# A Nanobody Against an Aliiruegeria Antibiotic Biosynthesis Monooxygenase

Target sequence: MKPPVYSLVDFKVRTEKLGYARRRMRKAEQFARSKPGVLQFHFLQDHADPTVFTGYGIFASNDDLDSYRSSMQEMSENDSEFNDMLDPKLPMSVRVLDRI

Starting nanobody (VHH) sequence: QVQLVESGGGLVQVGGSLRLSCVVSGSIFLFGNVGWYRQAPGKRREMVADIKVNGRANYAGSVKGRFTISRDNAKKTSYLQMNNVKPEDTGVYYCRLGFGRTYWGQGTQVTVSS

Here is the predicted structure of the unmutated complex.
């Protein structure tokens, strides 16, 4: 059995899209938590800059992380505004981490 | 500002091999399906191969068994290994990334000579 995998995804939401983004992310969070192999998932808002967010996830394996990402890709095809809310001033960044 | 940069094209003899690369400038790569398309003179752009986020690959019938698509998440790069190339493989090869929107590279020329 593979050790758990941690993922941090940082991104910025355009100010005019904040209302939509917060509602959408709460929905996406519930969707993520319903998937097999997603041990924990939260969308978090930066304390100092309300336009900056982190997707924090713990996955049972790298395969489960990949499956989660595939689900997000499929969701993006069904909701073009989801991708349009992203602010390119802070490009999406991803860190995949192992627990010490 | 997602950029896709293809490389590795050039002149290759019939029956030879060539490896194309598509480097994506951003972590959005990790959430996107990657496709390789080609366009020969006078023809429509056609799908050659694609690879999903989860690594599942699909191929056009004309290249199945000869071409292999792969992705390297650490390098944010997709590869198209072209083996046993034929004259009909000549064309401009384009990389496509799909996440919400479609992003295209500039293309790289592959010319198969006898």
């Amino acid at each position: 059995m593979k050790p758990p995998v941690y993922s941090l995804v940082d991104f910025k939401v355009r100010t005019e899209k904040l209302g939509y983004a917060r509602r959408r992310m709460r929905k996406a969070e519930q969707f993520a938590r319903s998937k097999p192999g997603v041990l924990q998932f939260h969308f978090l808002q930066d304390h100092a800059d309300p336009t900056v967010f982190t997707g924090y996830g713990i996955f049972a394996s790298n395969d489960d992380l990949d499956s989660y990402r595939s689900s997000m890709q499929e969701m993006s095809e069904n909701d073009s505004e989801f991708n349009d809310m992203l602010d390119p001033k802070l490009p999406m960044s991803v860190r995949v981490l192992d627990r010490i | 500002q997602v950029q896709l940069v293809e490389s590795g094209g050039g002149l290759v003899q019939v029956g030879g091999s060539l490896r194309l690369s598509c480097v994506v400038s951003g972590s959005i790569f990790l959430f996107g399906n990657v496709g390789w398309y080609r366009q020969a003179p006078g023809k429509r752009r056609e799908m050659v191969a694609d690879i999903k986020v989860n690594g599942r690959a699909n191929y056009a019938g004309s290249v199945k068994g000869r071409f292999t698509i792969s992705r390297d998440n650490a390098k944010k790069t997709s590869y198209l290994q072209m083996n046993n190339v034929k004259p009909e493989d000549t064309g401009v090869y384009y990389c496509r990334l799909g996440f919400g929107r479609t992003y295209w590279g500039q293309g790289t020329q592959v010319t198969v000579s006898s």

The site on the monooxygenase combined helical residues (Arg69, Ser70, Gln73, Ser76, Phe82 and Asn83) with a largely nonpolar patch of strand and loop (Val9, Met92, Ser93 and Val94). Of the nanobody's three binding loops, CDR1 covered that patch and reached Arg69 and Gln73, CDR2 met the helix around Ser70, and CDR3 extended from Gln73 to Asn83.

Residues are numbered sequentially along each chain, without an antibody numbering scheme. All structures and binding outcomes here were computed, and none was measured in an assay. Each round compared one mutation with the template, the best design up to that point.

## Round 1: Ser27→Lys

Ser27→Lys was classed by prediction as affinity-reducing. In CDR1, Ser27 had rested against the target's Met92, Ser93 and Val94, whereas the lysine variant could not be placed reliably. A long, charged side chain may have been a poor match for this mostly nonpolar surface.

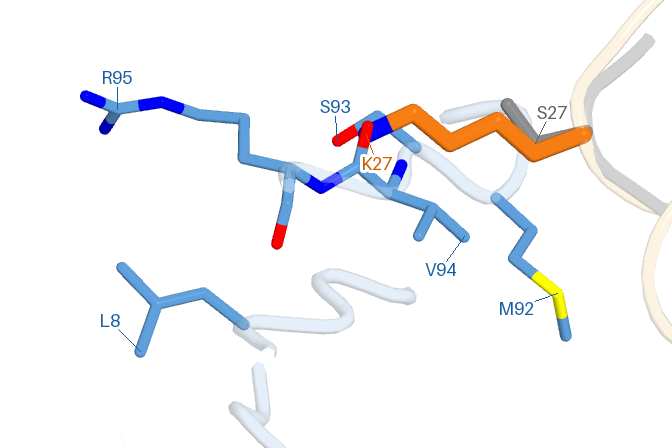
Ser27→Lys laid onto the template's pose, with the old side chain gray, the new one orange and target residues, including Met92, Ser93 and Val94, blue. These views use one predicted model apiece and draw its polar contacts as dashes; some don't hold up in repeat predictions, and the text doesn't count them.

## Round 2: Gly100→Trp

Under Gly100→Trp, predicted binding was impaired. The backbone of this CDR3 glycine had formed a hydrogen bond with the target's Ser76, and no dependable binding geometry emerged with tryptophan. The indole ring probably needed more room than the position offered.

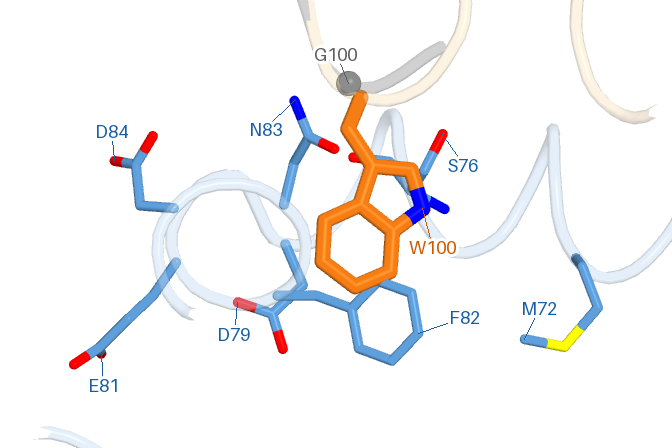
Gly100→Trp laid onto the template's pose, near target residues Ser76, Asp79, Phe82 and Asn83.

## Round 3: Ser27→Tyr

Checked in silico, Ser27→Tyr looked like a downgrade. Serine's fit against target residues Met92 to Val94 gave way to an uncertain placement of the nanobody. Since neutral tyrosine and charged lysine both lost ground, size seemed a likelier common cause than charge.

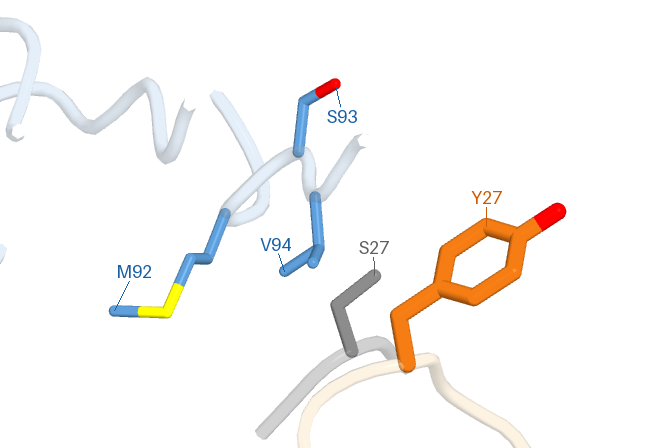
Ser27→Tyr beside the target's Met92, Ser93 and Val94.

## Round 4: Gly100→Asp

Given Gly100→Asp, the variant was expected to fall short of the template in binding. Its complex was too uncertain to show whether the backbone hydrogen bond to the target's Ser76 survived. Aspartate is much smaller than tryptophan, but it may still have crowded the site, and its charge would be costly to withdraw from water.

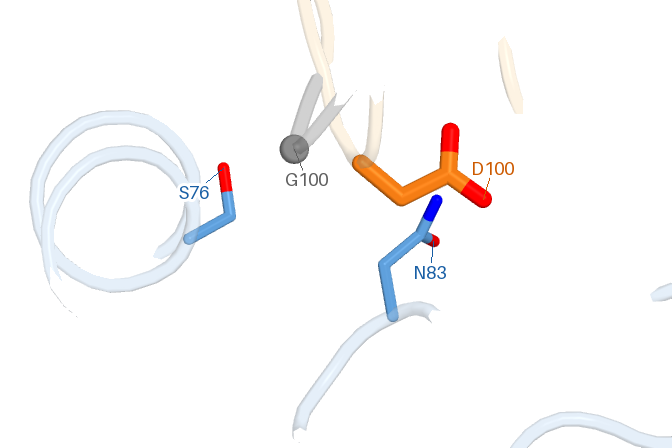
Gly100→Asp superimposed on the template's pose, with target residues Ser76 and Asn83.

## Round 5: Leu30→Ile

The computed effect of Leu30→Ile on affinity was detrimental. Leu30 of CDR1 had lain against the target's Arg69 and Val94, and the isoleucine variant found no well-defined arrangement. Isoleucine has the same composition but branches closer to the backbone, which suggested that shape mattered here as well as hydrophobicity.

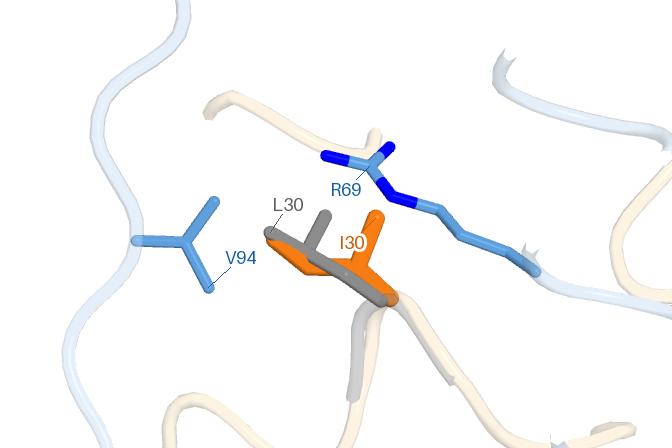
Leu30→Ile laid onto the template's pose, with target residues Arg69 and Val94.

## Round 6: Gly55→Arg

Gly55→Arg was classed by prediction as strongly affinity-enhancing. This CDR2 glycine had made no lasting contact with the target, while arginine formed a salt bridge with the target's Asp66. The long, positive side chain apparently extended the interface to a helical carboxylate that glycine could not reach. The variant became the template.

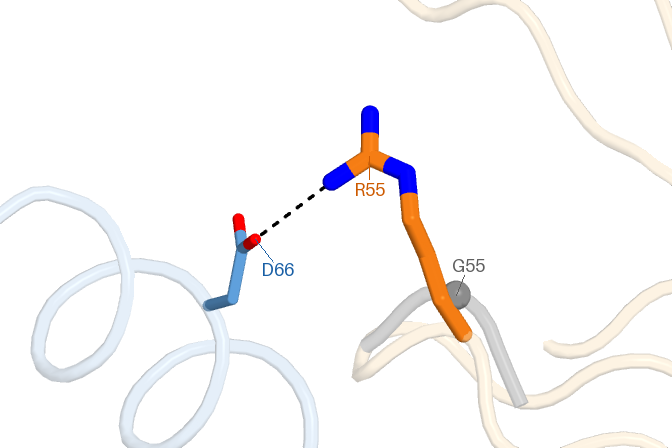
Gly55→Arg with the target's Asp66.

## Round 7: Gly100→Ser

Under Gly100→Ser, predicted binding improved. In place of glycine's backbone hydrogen bond to the target's Ser76, serine nestled against Phe82 and Asn83 and formed a hydrogen bond with the latter. Unlike tryptophan and aspartate, both tried before Arg55 was present, it seemed compact enough to fit while offering a neutral polar group. Ser100 was carried forward with Arg55.

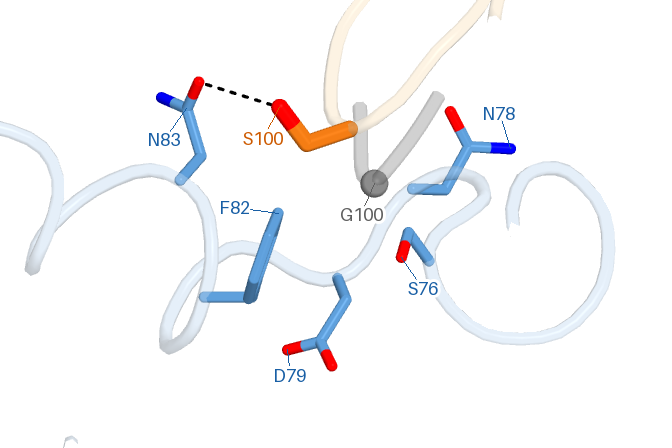
Gly100→Ser among target residues Ser76, Asn78, Asp79, Phe82 and Asn83.

## Round 8: Phe99→Arg

In silico, Phe99→Arg looked like a severe downgrade. The CDR3 phenylalanine had sat against the target's Gln73, Ser76 and Phe82, and with arginine the nanobody had no trustworthy docking. A flexible, charged chain probably could not replace the packing of a nonpolar ring beside Phe82.

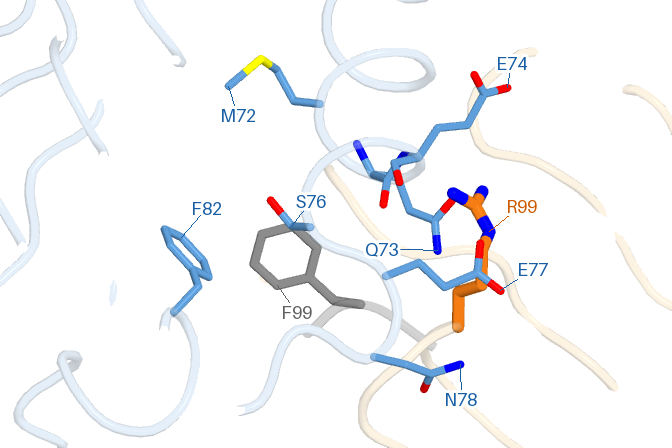
Phe99→Arg laid onto the template's pose, near target residues Met72, Gln73, Ser76 and Phe82.

## Round 9: Phe31→Leu

With Phe31→Leu, the variant was expected to bind less well than the template. Phe31 of CDR1 had touched the target's Val9, Arg69, Met72 and Met92. Leucine kept Arg69 and Met92 and picked up Val94, but no longer reached Val9 or Met72.

Elsewhere, the nanobody's Phe99 gained contact with Met92, while its Ser27, Leu30 and Val53 parted from the target's Ser93, Arg69 and Gln73, respectively. The smaller side chain appeared to fill the hydrophobic patch less completely and to unsettle the surrounding packing.

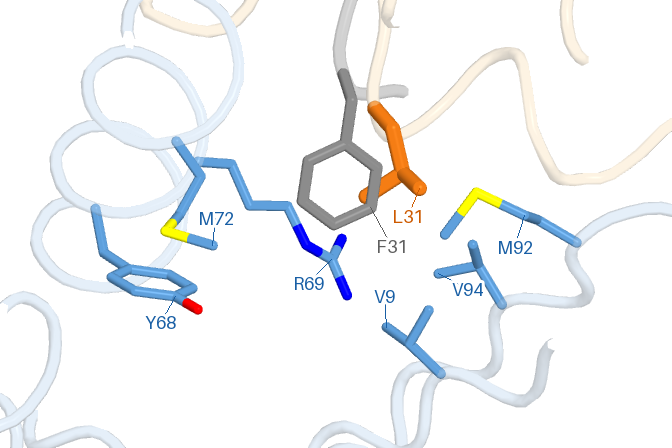
Phe31→Leu among target residues Val9, Tyr68, Arg69, Met72, Met92 and Val94.

## Round 10: Phe99→Lys

The modelled effect of Phe99→Lys on affinity was highly detrimental. The ring that had met the target's Gln73, Ser76 and Phe82 was gone, and the predicted complex became unreliable. As with arginine, lost aromatic packing was a plausible cause, though it could not be separated from the added charge.

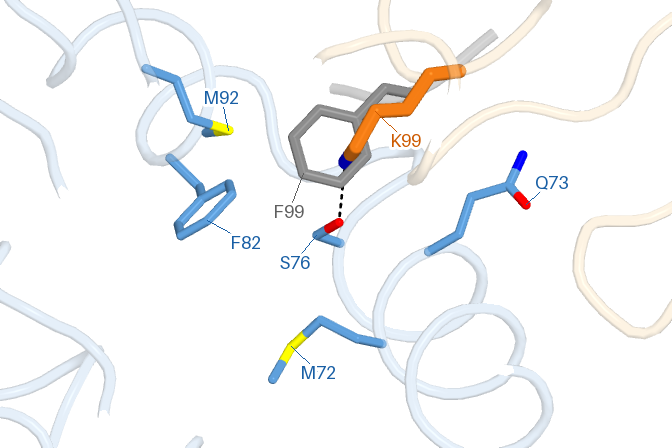
Phe99→Lys with the target's Met72, Gln73, Ser76, Phe82 and Met92.

## Round 11: Ser100→Asn

Ser100→Asn was classed by prediction as strongly affinity-reducing. Asparagine still touched the target's Phe82 but lost both the packing and the hydrogen bond that serine had made with Asn83. Polarity alone was evidently insufficient, perhaps because the larger amide could not sit where the short hydroxyl had.

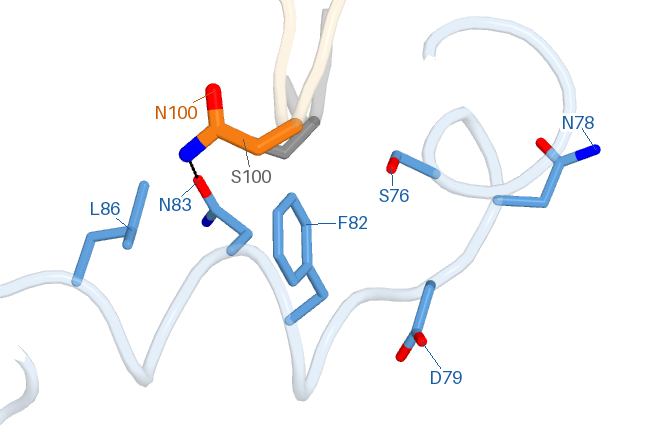
Ser100→Asn near target residues Ser76, Asp79, Phe82 and Asn83.

## Round 12: Val53→Ala

Under Val53→Ala, computed binding improved. Val53 of CDR2 had leaned on the target's Arg69, Ser70 and Gln73. Alanine gave up Gln73, kept the other contacts and formed a backbone hydrogen bond to Ser70, as did its neighbour Asn54. The nanobody's Ser27 also gained packing against Met92 relative to the template, while its Asn33 lost both its hydrogen bond and its packing with Gln73.

Trimming the side chain probably let the CDR2 backbone settle closer to the helix, outweighing those losses. Ala53 joined Arg55 and Ser100 in the template.

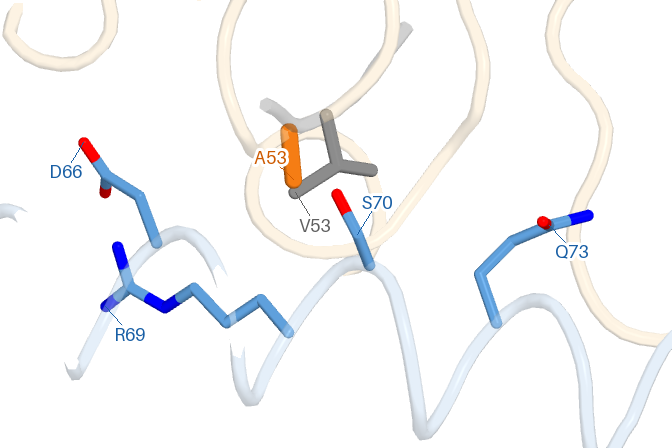
Val53→Ala with target residues Asp66, Arg69, Ser70 and Gln73.

## Round 13: Gly32→Ala

Checked in silico, Gly32→Ala looked like an even exchange. At this CDR1 position, glycine and alanine alike only grazed the target's Gln73. The methyl group seemed to be tolerated without contributing, and the template kept glycine.

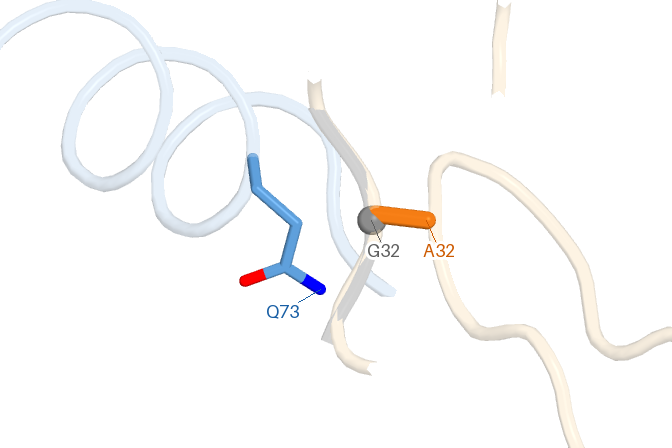
Gly32→Ala beside the target's Gln73.

## Round 14: Phe99→Leu

Given Phe99→Leu, the variant was expected to fall far short of the template in binding. Phenylalanine's contacts with the target's Gln73, Ser76 and Phe82 gave way to a poorly defined complex. Because leucine is uncharged and hydrophobic, charge alone could not explain the losses at this position. The broad, flat ring was the likelier requirement.

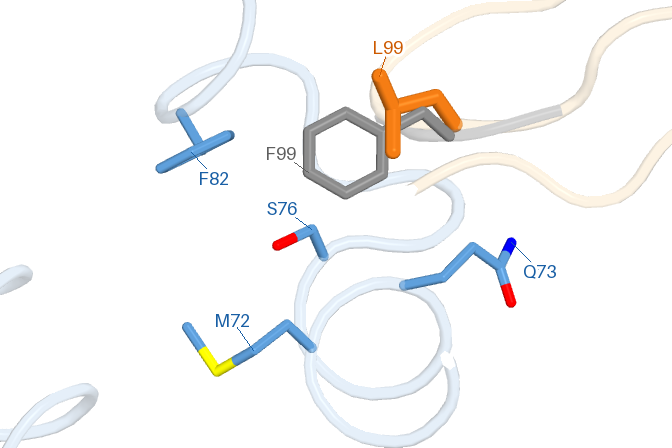
Phe99→Leu superimposed on the template's pose, with target residues Met72, Gln73, Ser76 and Phe82.

## Round 15: Ala57→Thr

Little or no effect on affinity was expected from Ala57→Thr. Neither residue at this CDR2 position engaged the target consistently, so the added hydroxyl presumably had no partner there. The mutation was not carried forward.

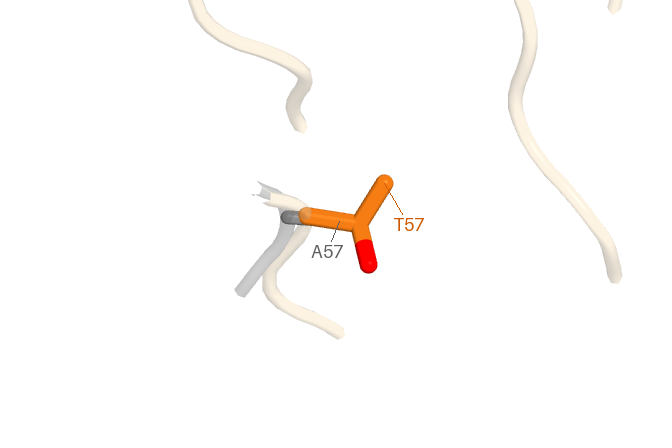
Ala57→Thr, with no target residue close enough to be drawn.

## Round 16: Gly32→Lys

Gly32→Lys was classed by prediction as strongly affinity-reducing. Glycine had merely brushed the target's Gln73, yet the lysine variant could not be positioned with any certainty. That slight contact did not explain so large a loss. Since alanine had been tolerated, lysine's length or charge may have disturbed the loop or its approach to the helix.

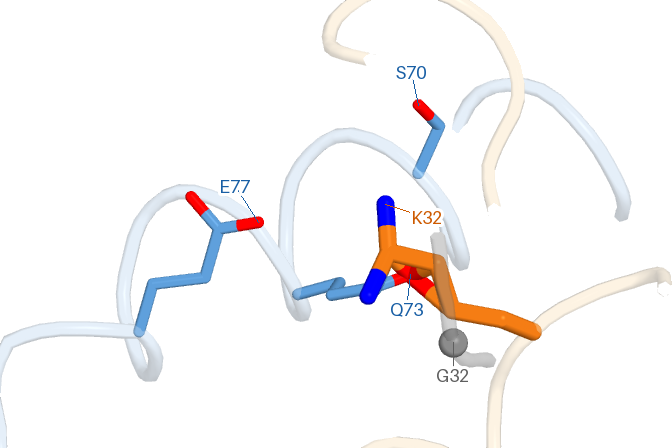
Gly32→Lys with target residues Ser70, Gln73 and Glu77.

## Round 17: Asn33→Ser

Under Asn33→Ser, predicted binding was essentially preserved. Asn33 of CDR1 had lost its hydrogen bond to the target's Gln73 in round 12 and now made only marginal contact with it, as did serine. There was apparently little left to lose, and the template was unchanged.

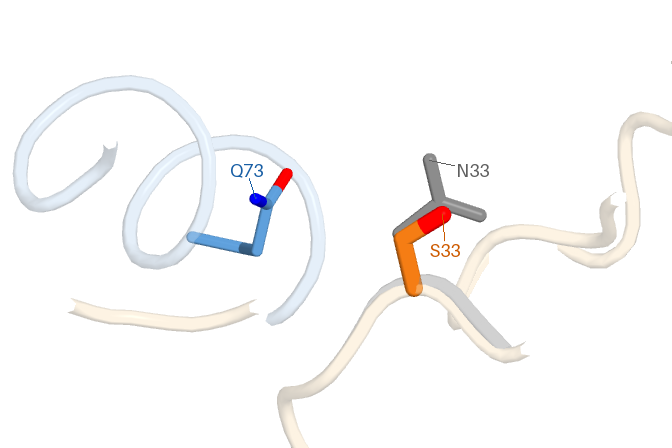
Asn33→Ser beside the target's Gln73.

## The final design

The best design carried Val53→Ala + Gly55→Arg + Gly100→Ser and was predicted to bind far better than the starting nanobody. Its confidently modelled interface also included a salt bridge from the nanobody's Lys52 to the target's Glu74, and contact between its Arg101 and the target's Asn83. Neither interaction was traced to a particular mutation.

Final sequence: QVQLVESGGGLVQVGGSLRLSCVVSGSIFLFGNVGWYRQAPGKRREMVADIKANRRANYAGSVKGRFTISRDNAKKTSYLQMNNVKPEDTGVYYCRLGFSRTYWGQGTQVTVSS

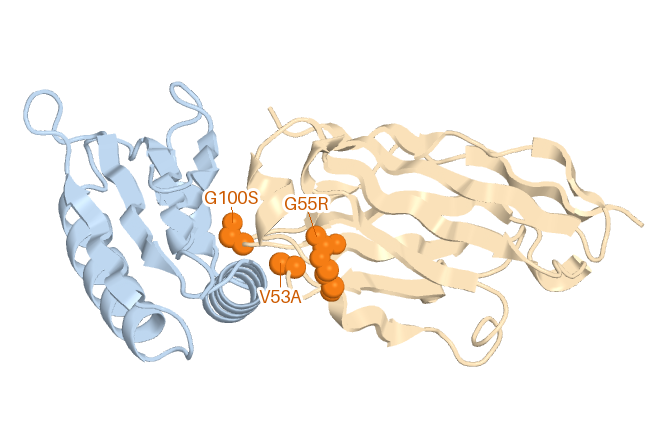
The whole final complex, with the target pale blue, the nanobody pale orange and the side chains that differ from the start shown as orange spheres.

## What the target wants from a binder

The predictions favored two aromatic anchors on the nanobody: Phe31 against the target's Val9, Arg69, Met72 and Met92, and Phe99 against Gln73, Ser76 and Phe82. Around them, they favored well-placed polar interactions. Arg55 paired with the target's Asp66, a small Ala53 accompanied backbone hydrogen bonds to Ser70, and a compact Ser100 bonded to Asn83.

The predictions disfavored large side chains at nanobody position 27, isoleucine in place of Leu30, lysine at 32, and every residue larger than serine tried at 100. Leucine was no substitute for either phenylalanine, and positive residues at 99 were also very costly. Modest changes at 32, 33 and 57 made little difference. Overall, the modelled site favored keeping the rings, using small residues where the loops lay close to the target, and placing a long, charged side chain where an opposite charge was within reach.